# Designing an antibody Fv against YcfA

Our target is YcfA, a predicted RNA-binding protein of the HicA-like mRNA interferase family.

Target sequence: MCIIDMKAREVKKMLEDAGFRLARIHGSHWIYEKKGFPPIPVPDHGGKDLKPGTLNRILKMAGLK

Starting antibody: VH: EVQLVQSGAEVKKPGASVKVSCKASGYTFLEHLVHWVRQAPGQGLEWIGGIYPEKDIKIYRRKFQGRVTMTADTSTSTVYMELSSLRSEDTAVYYCARKYDLSFDYWGQGTLVTVSS VL: DVQVTQSPSSLSASVGDRVTITCRSSQSLEDIFGDEALSWYLHKPGKAPQLLIYEVSDRASGVPDRFSGSGSGTDFTLTISSLQPEDFATYYCMQITYTPYTFGQGTKVEIK

This is the structural model for those sequences.
């Protein structure tokens, strides 16, 4: 079952559980960091689900996919 | 209902500091940034900076760096903006606003700060 | 810094007129996810700014259908299809794709 519909809050929690921490905010992106990984931007869409392509890109950057 | 209620008007002399409060209600305070925007007489809107209360992360516009401090009190759901070394050109209405999604969806009523000798 | 420039600076119009305001940014507002964080606000003297449009074209809750937004990249438009008496105000675009956040200079819409 694909994770297709996730809100930014849910993605932020998934990143935190994986050992990333919120390092800074740039524009409308939350920037998460973990040693050995590139900085991971997460857009803040509030009450909307993240687009599937956006979610997939974040998960790949985090090594969760 | 989301509300942002700001402290009252201030009159200050050049060189002083001002601290404006913004009390939030009707939403999960820790989950959203609060930003500050000002409007000087006859001018447009100018972004000052913002704070993420959950992690105490702050972003300041470069021209205010060193003069502005933003803080949050999670027990009262209140953010503060302190501007030091005031000049006459700092006379403005100061607004707090909640960032939600890709916009500022709720704004405080504004706080007039007048800097005069 | 990304500059956004509004046009016109002011206009006079009658109730019922179609009004178009443009906002041009000094660089593309499309981020790495294809999102464009350009919003429009209405501001009346003595009142707080009011969100009208976010993400280029999405109307905020409670905003009448006569307000619409369009555009992409560097060029954006707010359209008021039939101006009403309560629409006489100053309008601002704002970009938040990049820090620092920047507003246009404002467009004052006055009754003719």
């Amino acid at each position: 079952m694909c994770i297709i519909d996730m809100k930014a809050r849910e993605v932020k929690k998934m990143l935190e559980d994986a050992g990333f921490r919120l390092a800074r905010i740039h524009g409308s992106h939350w920037i998460y960091e973990k040693k050995g990984f590139p900085p991971i931007p997460v857009p803040d869409h509030g009450g909307k689900d993240l687009k599937p392509g956006t979610l997939n890109r974040i998960l790949k950057m985090a090594g969760l996919k | 209902e989301v509300q942002l209620v700001q402290s009252g008007a201030e009159v200050k002399k050049p060189g002083a500091s001002v601290k404006v409060s913004c009390k939030a209600s009707g939403y999960t305070f820790l989950e959203h940034l609060v930003h500050w925007v000002r409007q000087a007489p006859g001018q447009g809107l100018e972004w000052i900076g913002g704070i993420y209360p959950e992690k105490d992360i702050k972003i300041y516009r470069r021209k205010f760096q060193g003069r502005v401090t933003m803080t949050a009190d999670t027990s009262t759901s209140t953010v503060y903006m302190e501007l030091s070394s005031l000049r006459s050109e700092d006379t403005a209405v100061y607004y707090c606003a909640r960032k939600y999604d890709l916009s500022f969806d709720y704004w405080g009523q504004g706080t007039l700060v007048t800097v005069s000798s | 810094d990304v500059q956004v420039t509004q046009s016109p600076s002011s206009l006079s119009a009658s109730v019922g007129d179609r009004v178009t305001i443009t906002c041009r940014s000094s660089q593309s507002l499309e981020d790495i996810f294809g999102d464009e964080a350009l919003s429009w606000y209405l501001h009346k003297p003595g009142k707080a700014p009011q969100l009208l449009i976010y993400e280029v074209s999405d109307r905020a809750s409670g905003v009448p259908d006569r307000f619409s937004g369009s555009g992409s990249g560097t060029d954006f438009t707010l359209t008021i299809s039939s101006l009403q008496p309560e629409d006489f105000a100053t309008y601002y675009c704002m970009q938040i794709t990049y820090t620092p956040y920047t507003f246009g200079q404002g467009t004052k819409v006055e009754i003719k």

Every structure and binding effect here is computed, and only experiments could confirm them.

## Light-chain position 33

We begin by changing L:phenylalanine 33 to tyrosine, in CDR-L1. (H: and L: mark the sequentially numbered heavy and light chains; target residues have no prefix.) The phenylalanine lies against His29, Pro41, Pro43, Thr54, Arg57 and Ile58.

This design ranks better and becomes the reference, the running best on which we build. Tyrosine keeps most of the packing and adds a hydrogen bond to the Pro41 backbone. Its hydroxyl probably helps by finding a polar partner while the ring stays seated.

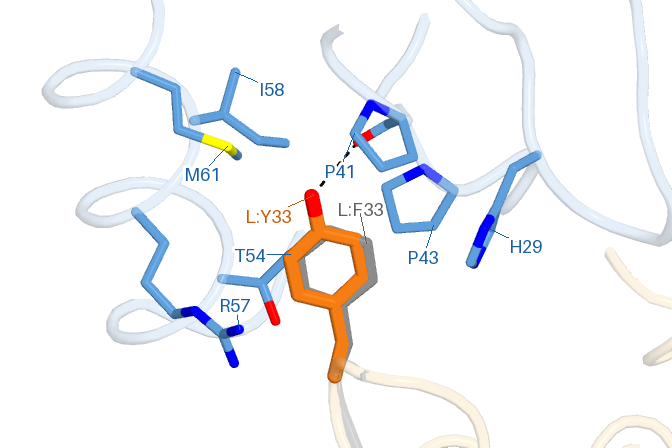
L:phenylalanine 33 to tyrosine near Pro41, Pro43 and Arg57, with the old side chain gray, the new one orange and target residues blue. Each close-up shows one of several predicted models, with close polar atoms joined by dashes; the text goes by what most predictions agree on, which may be fewer bonds.

## CDR-H2 and the hydrophobic patch

Next we take H:tyrosine 52 to arginine. The tyrosine rests on Leu22 and Ile25, on the target's strands.

Predicted binding is weaker, so tyrosine stays. Arginine still reaches Leu22 and trades Ile25 for Trp30, but a flexible, charged side chain is likely a poorer match for this greasy surface than a ring.

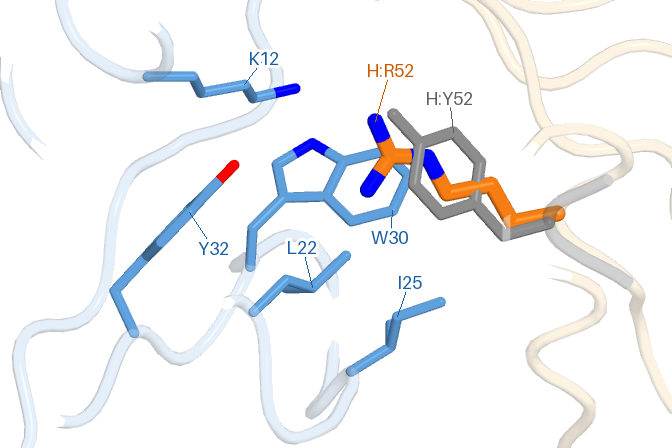
H:tyrosine 52 to arginine, beside Leu22, Ile25 and Trp30.

## Along CDR-L1

Back on the light chain, consider L:isoleucine 32 to aspartate. The isoleucine's contact is a backbone hydrogen bond to Arg57.

The mutation ranks worse. The backbone bond survives, but no salt bridge to Arg57 appears. We may be paying to partly desolvate a charge that finds no partner.

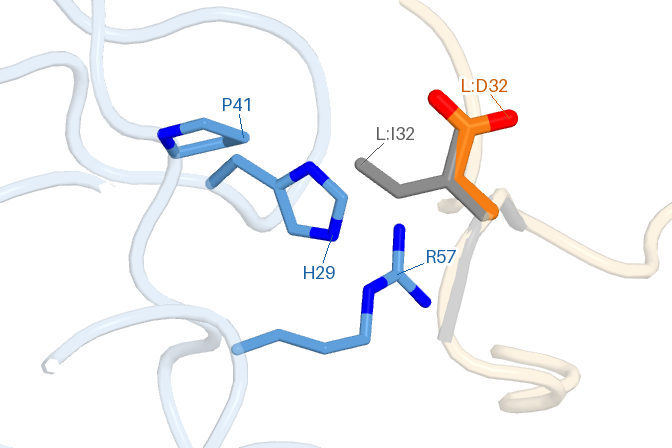
L:isoleucine 32 to aspartate, with His29, Pro41 and Arg57.

One residue earlier, we change L:aspartate 31 to serine. The aspartate touches His29 and hydrogen-bonds to it.

This step ranks below the reference. Serine only grazes His29, which suggests it is too short to maintain the bond.

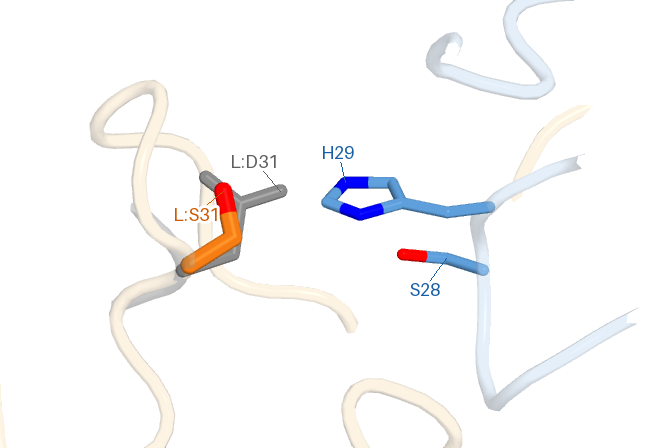
L:aspartate 31 to serine, next to Ser28 and His29.

What about L:tyrosine 33 to histidine? The tyrosine contacts His29, Pro41, Pro43, Thr54 and Arg57, and bonds to the Pro41 backbone.

Predicted binding is far weaker. Histidine keeps the hydrogen bond, yet its smaller ring loses the packing against Pro41 and Arg57. Apparently that bond cannot make up for reduced coverage.

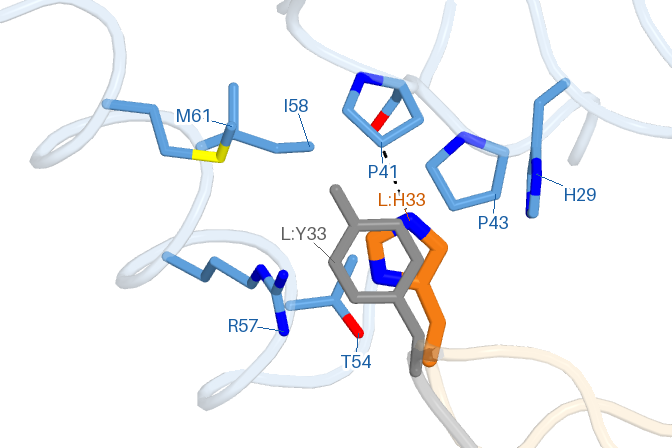
L:tyrosine 33 to histidine, among His29, Pro41, Pro43 and Arg57.

Now we pair L:aspartate 35 to phenylalanine with L:glutamate 55 to glutamine, in CDR-L2. The aspartate hydrogen-bonds to His45 and forms a salt bridge with Lys51, while the glutamate pairs with Lys48.

Together they rank worse. Phenylalanine settles against Pro43 and His45, and glutamine merely brushes His45. The salt bridges disappear, as does that between L:Asp58 and Lys48. Losing acids beside these lysines plausibly outweighs the gains, including a bridge from H:Lys55 to Glu16, though we cannot separate the mutations.

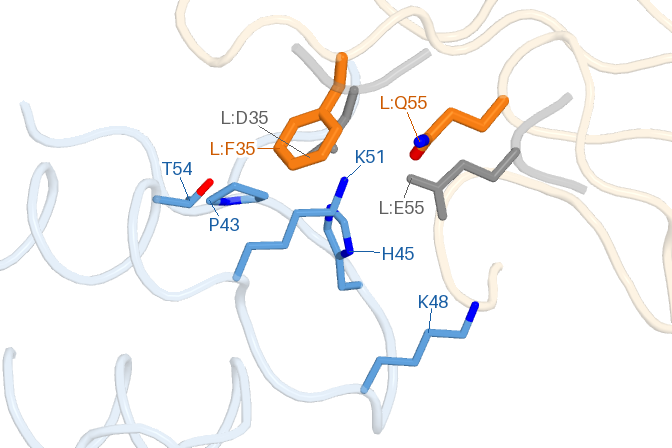
L:aspartate 35 to phenylalanine and L:glutamate 55 to glutamine, near His45, Lys48 and Lys51.

Our next step is L:tyrosine 33 to asparagine, replacing the ring that spans His29, Pro41, Pro43, Thr54 and Arg57.

It ranks far worse. Asparagine touches Pro43 and Thr54, hydrogen-bonds to Thr54 and makes a backbone bond to Lys51, but gives up His29, Pro41 and Arg57. New polar contacts seem a poor exchange for the broad ring.

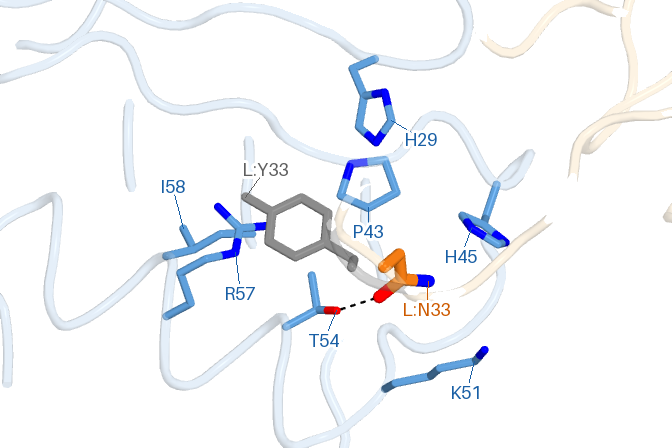
L:tyrosine 33 to asparagine, with Pro43, Lys51 and Thr54.

We also try L:tyrosine 33 to leucine, putting a branched hydrocarbon where the ring meets the prolines and bonds to the Pro41 backbone.

Predicted binding comes out far weaker. The modelled placement is too uncertain to read, so contacts cannot explain this result. It does fit a preference for a large aromatic side chain over hydrophobicity alone.

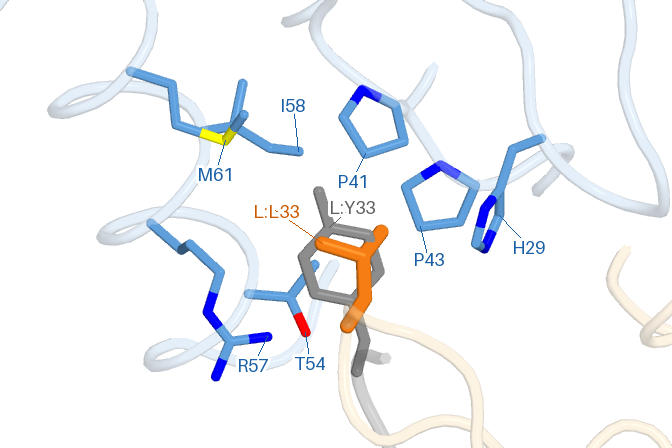
L:tyrosine 33 to leucine, shown with Pro41, Pro43, Thr54 and Arg57.

Further along the loop, we change L:alanine 37 to tyrosine. The alanine makes only glancing contact with Ser28.

Predicted binding is stronger, and this becomes the reference. Tyrosine presses against Ser28, while H:Lys99 gains a hydrogen bond to that serine, H:Leu102 meets Asp44 and H:Ile57 meets Ile25. L:Asp35 loses its bond to His45. The ring probably fills spare room and helps seat its neighbours.

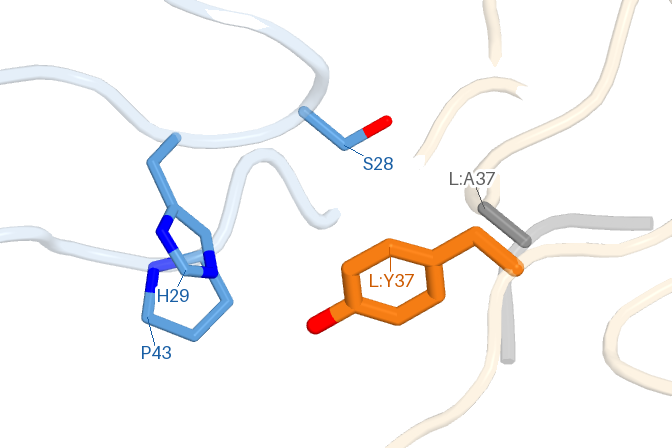
L:alanine 37 to tyrosine, beside Ser28, His29 and Pro43.

## Around the target's Ser28 and His45 loops

Here we combine H:aspartate 101 to serine, in CDR-H3, with L:isoleucine 96 to lysine, in CDR-L3. The aspartate forms a salt bridge with Lys48, and the isoleucine holds Ser28 through backbone hydrogen bonds.

The pair ranks far worse. Serine bonds to the Asp44 and His45 backbones, and lysine preserves the bonds to Ser28. However, the salt bridge goes, along with the bond from H:Lys99 to Ser28. Removing an acid and adding a base may both be unwelcome on this lysine-bearing face, but neither is tested alone.

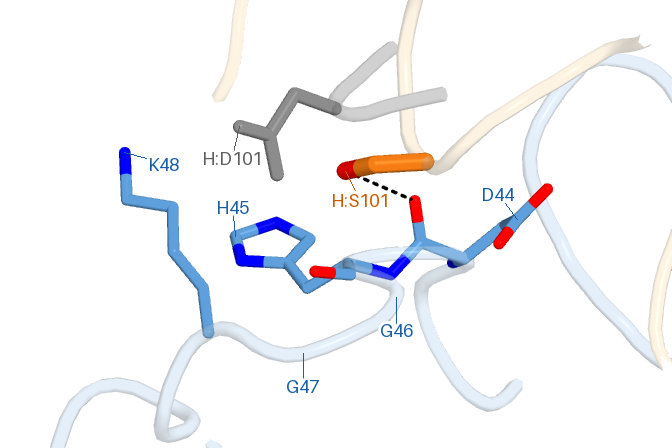
H:aspartate 101 to serine, along the target loop from Asp44 to Lys48.

Next door, we take H:leucine 102 to serine. The leucine leans on Asp44 and His45.

The ranking is essentially unchanged, and we keep the reference. Serine hardly reaches Asp44, and H:Lys99 loses its Ser28 bond, but L:Tyr37 gains a bond to His45. Perhaps these changes cancel, or the leucine's packing matters little.

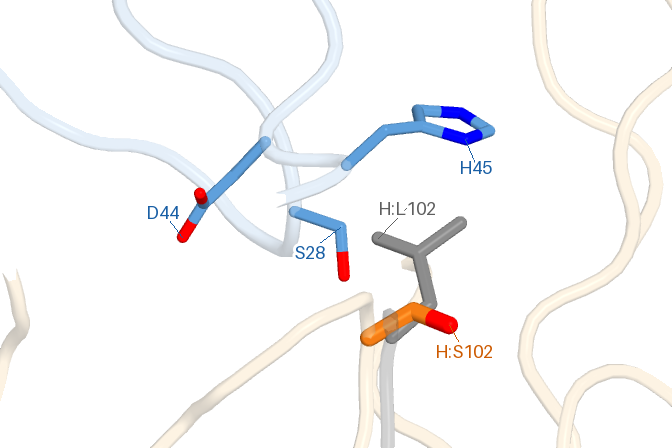
H:leucine 102 to serine, near Ser28, Asp44 and His45.

Now take L:aspartate 35 to glutamate together with L:isoleucine 96 to methionine. In the reference, the aspartate pairs with Lys51 and the isoleucine makes its backbone bonds to Ser28.

This combination ranks better, so both mutations enter the reference. Glutamate trades the salt bridge for packing against Lys51 and hydrogen bonds to His45 and Thr54. Methionine keeps the Ser28 bonds, and H:Asp101 gains bonds to the Gly46 and Gly47 backbones. The longer acid's reach is a plausible explanation, although methionine could contribute just as well.

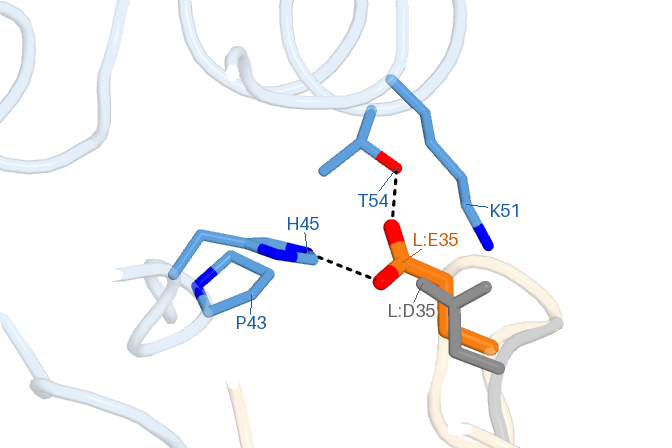
L:aspartate 35 to glutamate, among His45, Lys51 and Thr54.

Returning to CDR-H3, we change H:aspartate 101 to histidine. The aspartate now nestles against the target loop, hydrogen-bonding to the backbones of Gly46, Gly47 and Lys48.

The result is far weaker predicted binding. Histidine retains only packing against Lys48. A compact carboxylate can accept hydrogen bonds from a run of backbone amides, an arrangement the bulkier ring probably cannot reproduce.

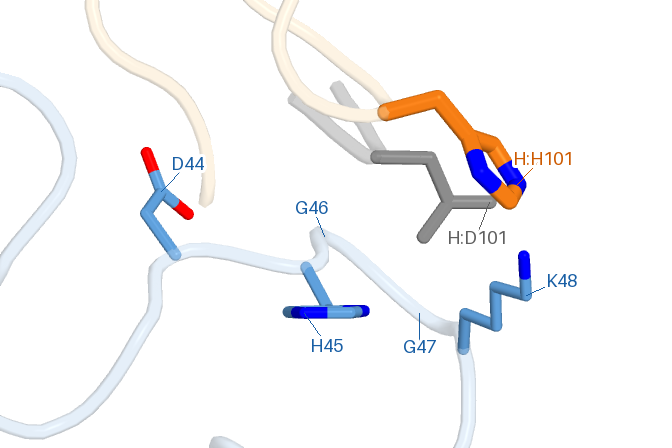
H:aspartate 101 to histidine, beside Gly46, Gly47 and Lys48.

## Across the heavy-chain loops

We next pair H:glutamate 31 to serine, in CDR-H1, with H:tyrosine 52 to asparagine. The glutamate just skims Arg9, while the tyrosine covers Leu22, Ile25 and Trp30.

This design ranks far worse. Serine has no lasting contact, asparagine scarcely reaches Trp30, and H:Ile59 loses hold of Ile25. Uncovering the hydrophobic patch is the likelier cause, in keeping with the earlier arginine result, but this step does not isolate it.

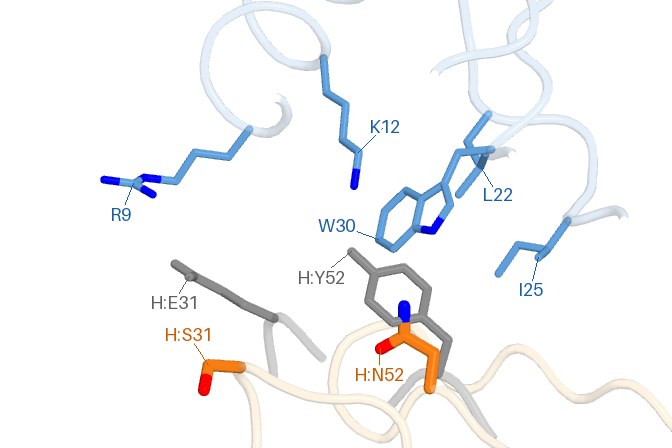
H:tyrosine 52 to asparagine and H:glutamate 31 to serine, with Arg9, Leu22, Ile25 and Trp30.

Then comes H:lysine 99 to serine, in CDR-H3. The lysine forms a salt bridge with Asp44 and a hydrogen bond to Ser28.

Binding is predicted to be far weaker, so lysine stays. Serine finds no stable partner on the target, and L:Tyr37 loses a bond to His29. Lysine's length and charge appear to let it link the two target loops.

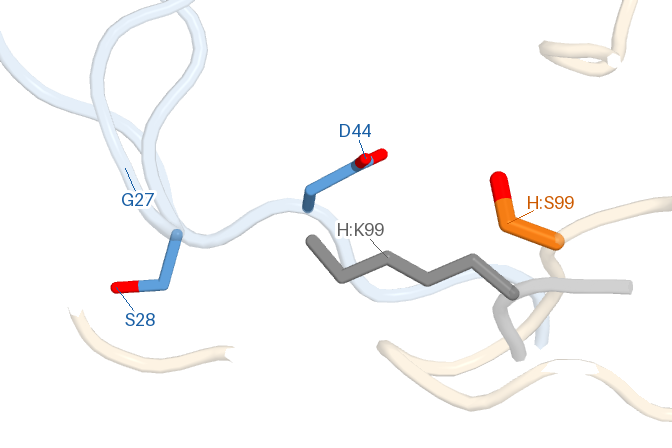
H:lysine 99 to serine, near Gly27, Ser28 and Asp44.

## The whole interface

Our best design carries L:phenylalanine 33 to tyrosine, L:aspartate 35 to glutamate, L:alanine 37 to tyrosine and L:isoleucine 96 to methionine. It ranks far better than the start, with moderate confidence in its predicted interface.

Final antibody: VH: EVQLVQSGAEVKKPGASVKVSCKASGYTFLEHLVHWVRQAPGQGLEWIGGIYPEKDIKIYRRKFQGRVTMTADTSTSTVYMELSSLRSEDTAVYYCARKYDLSFDYWGQGTLVTVSS VL: DVQVTQSPSSLSASVGDRVTITCRSSQSLEDIYGEEYLSWYLHKPGKAPQLLIYEVSDRASGVPDRFSGSGSGTDFTLTISSLQPEDFATYYCMQMTYTPYTFGQGTKVEIK

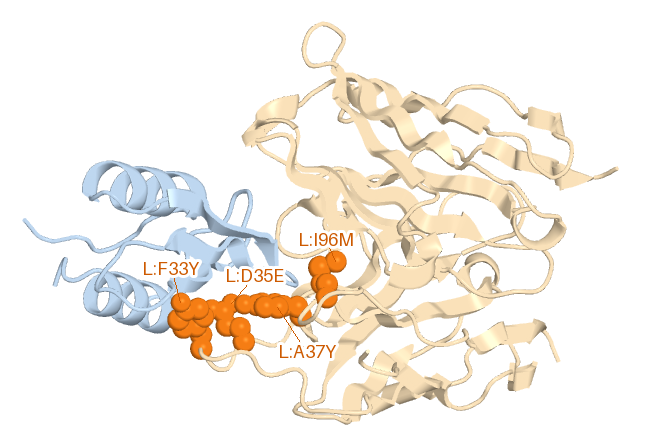
The final complex, with the target pale blue, the antibody pale orange and side chains that differ from the start as orange spheres.

So what does this target want? The predictions favor large aromatic side chains at three places: L:Tyr33 over Pro41, Pro43 and the adjoining helix, H:Tyr52 on the patch of Leu22, Ile25 and Trp30, and L:Tyr37 against Ser28.

They also favor charges with the right reach. H:Lys99 meets Asp44, H:Asp101 grips the backbone from Gly46 to Lys48, and L:Asp31 bonds to His29. Acids at L:35 and L:55 appear to suit the region around His45, Lys48 and Lys51, though that evidence comes from paired mutations, as does the support for L:Met96. Position H:102 looks more forgiving, at least of serine.

The predictions argue against shrinking the aromatic anchors, replacing well-paired charges, or adding a charge with no partner, as at L:32. New hydrogen bonds tend to be favored when the packing and charge pattern around them are largely preserved.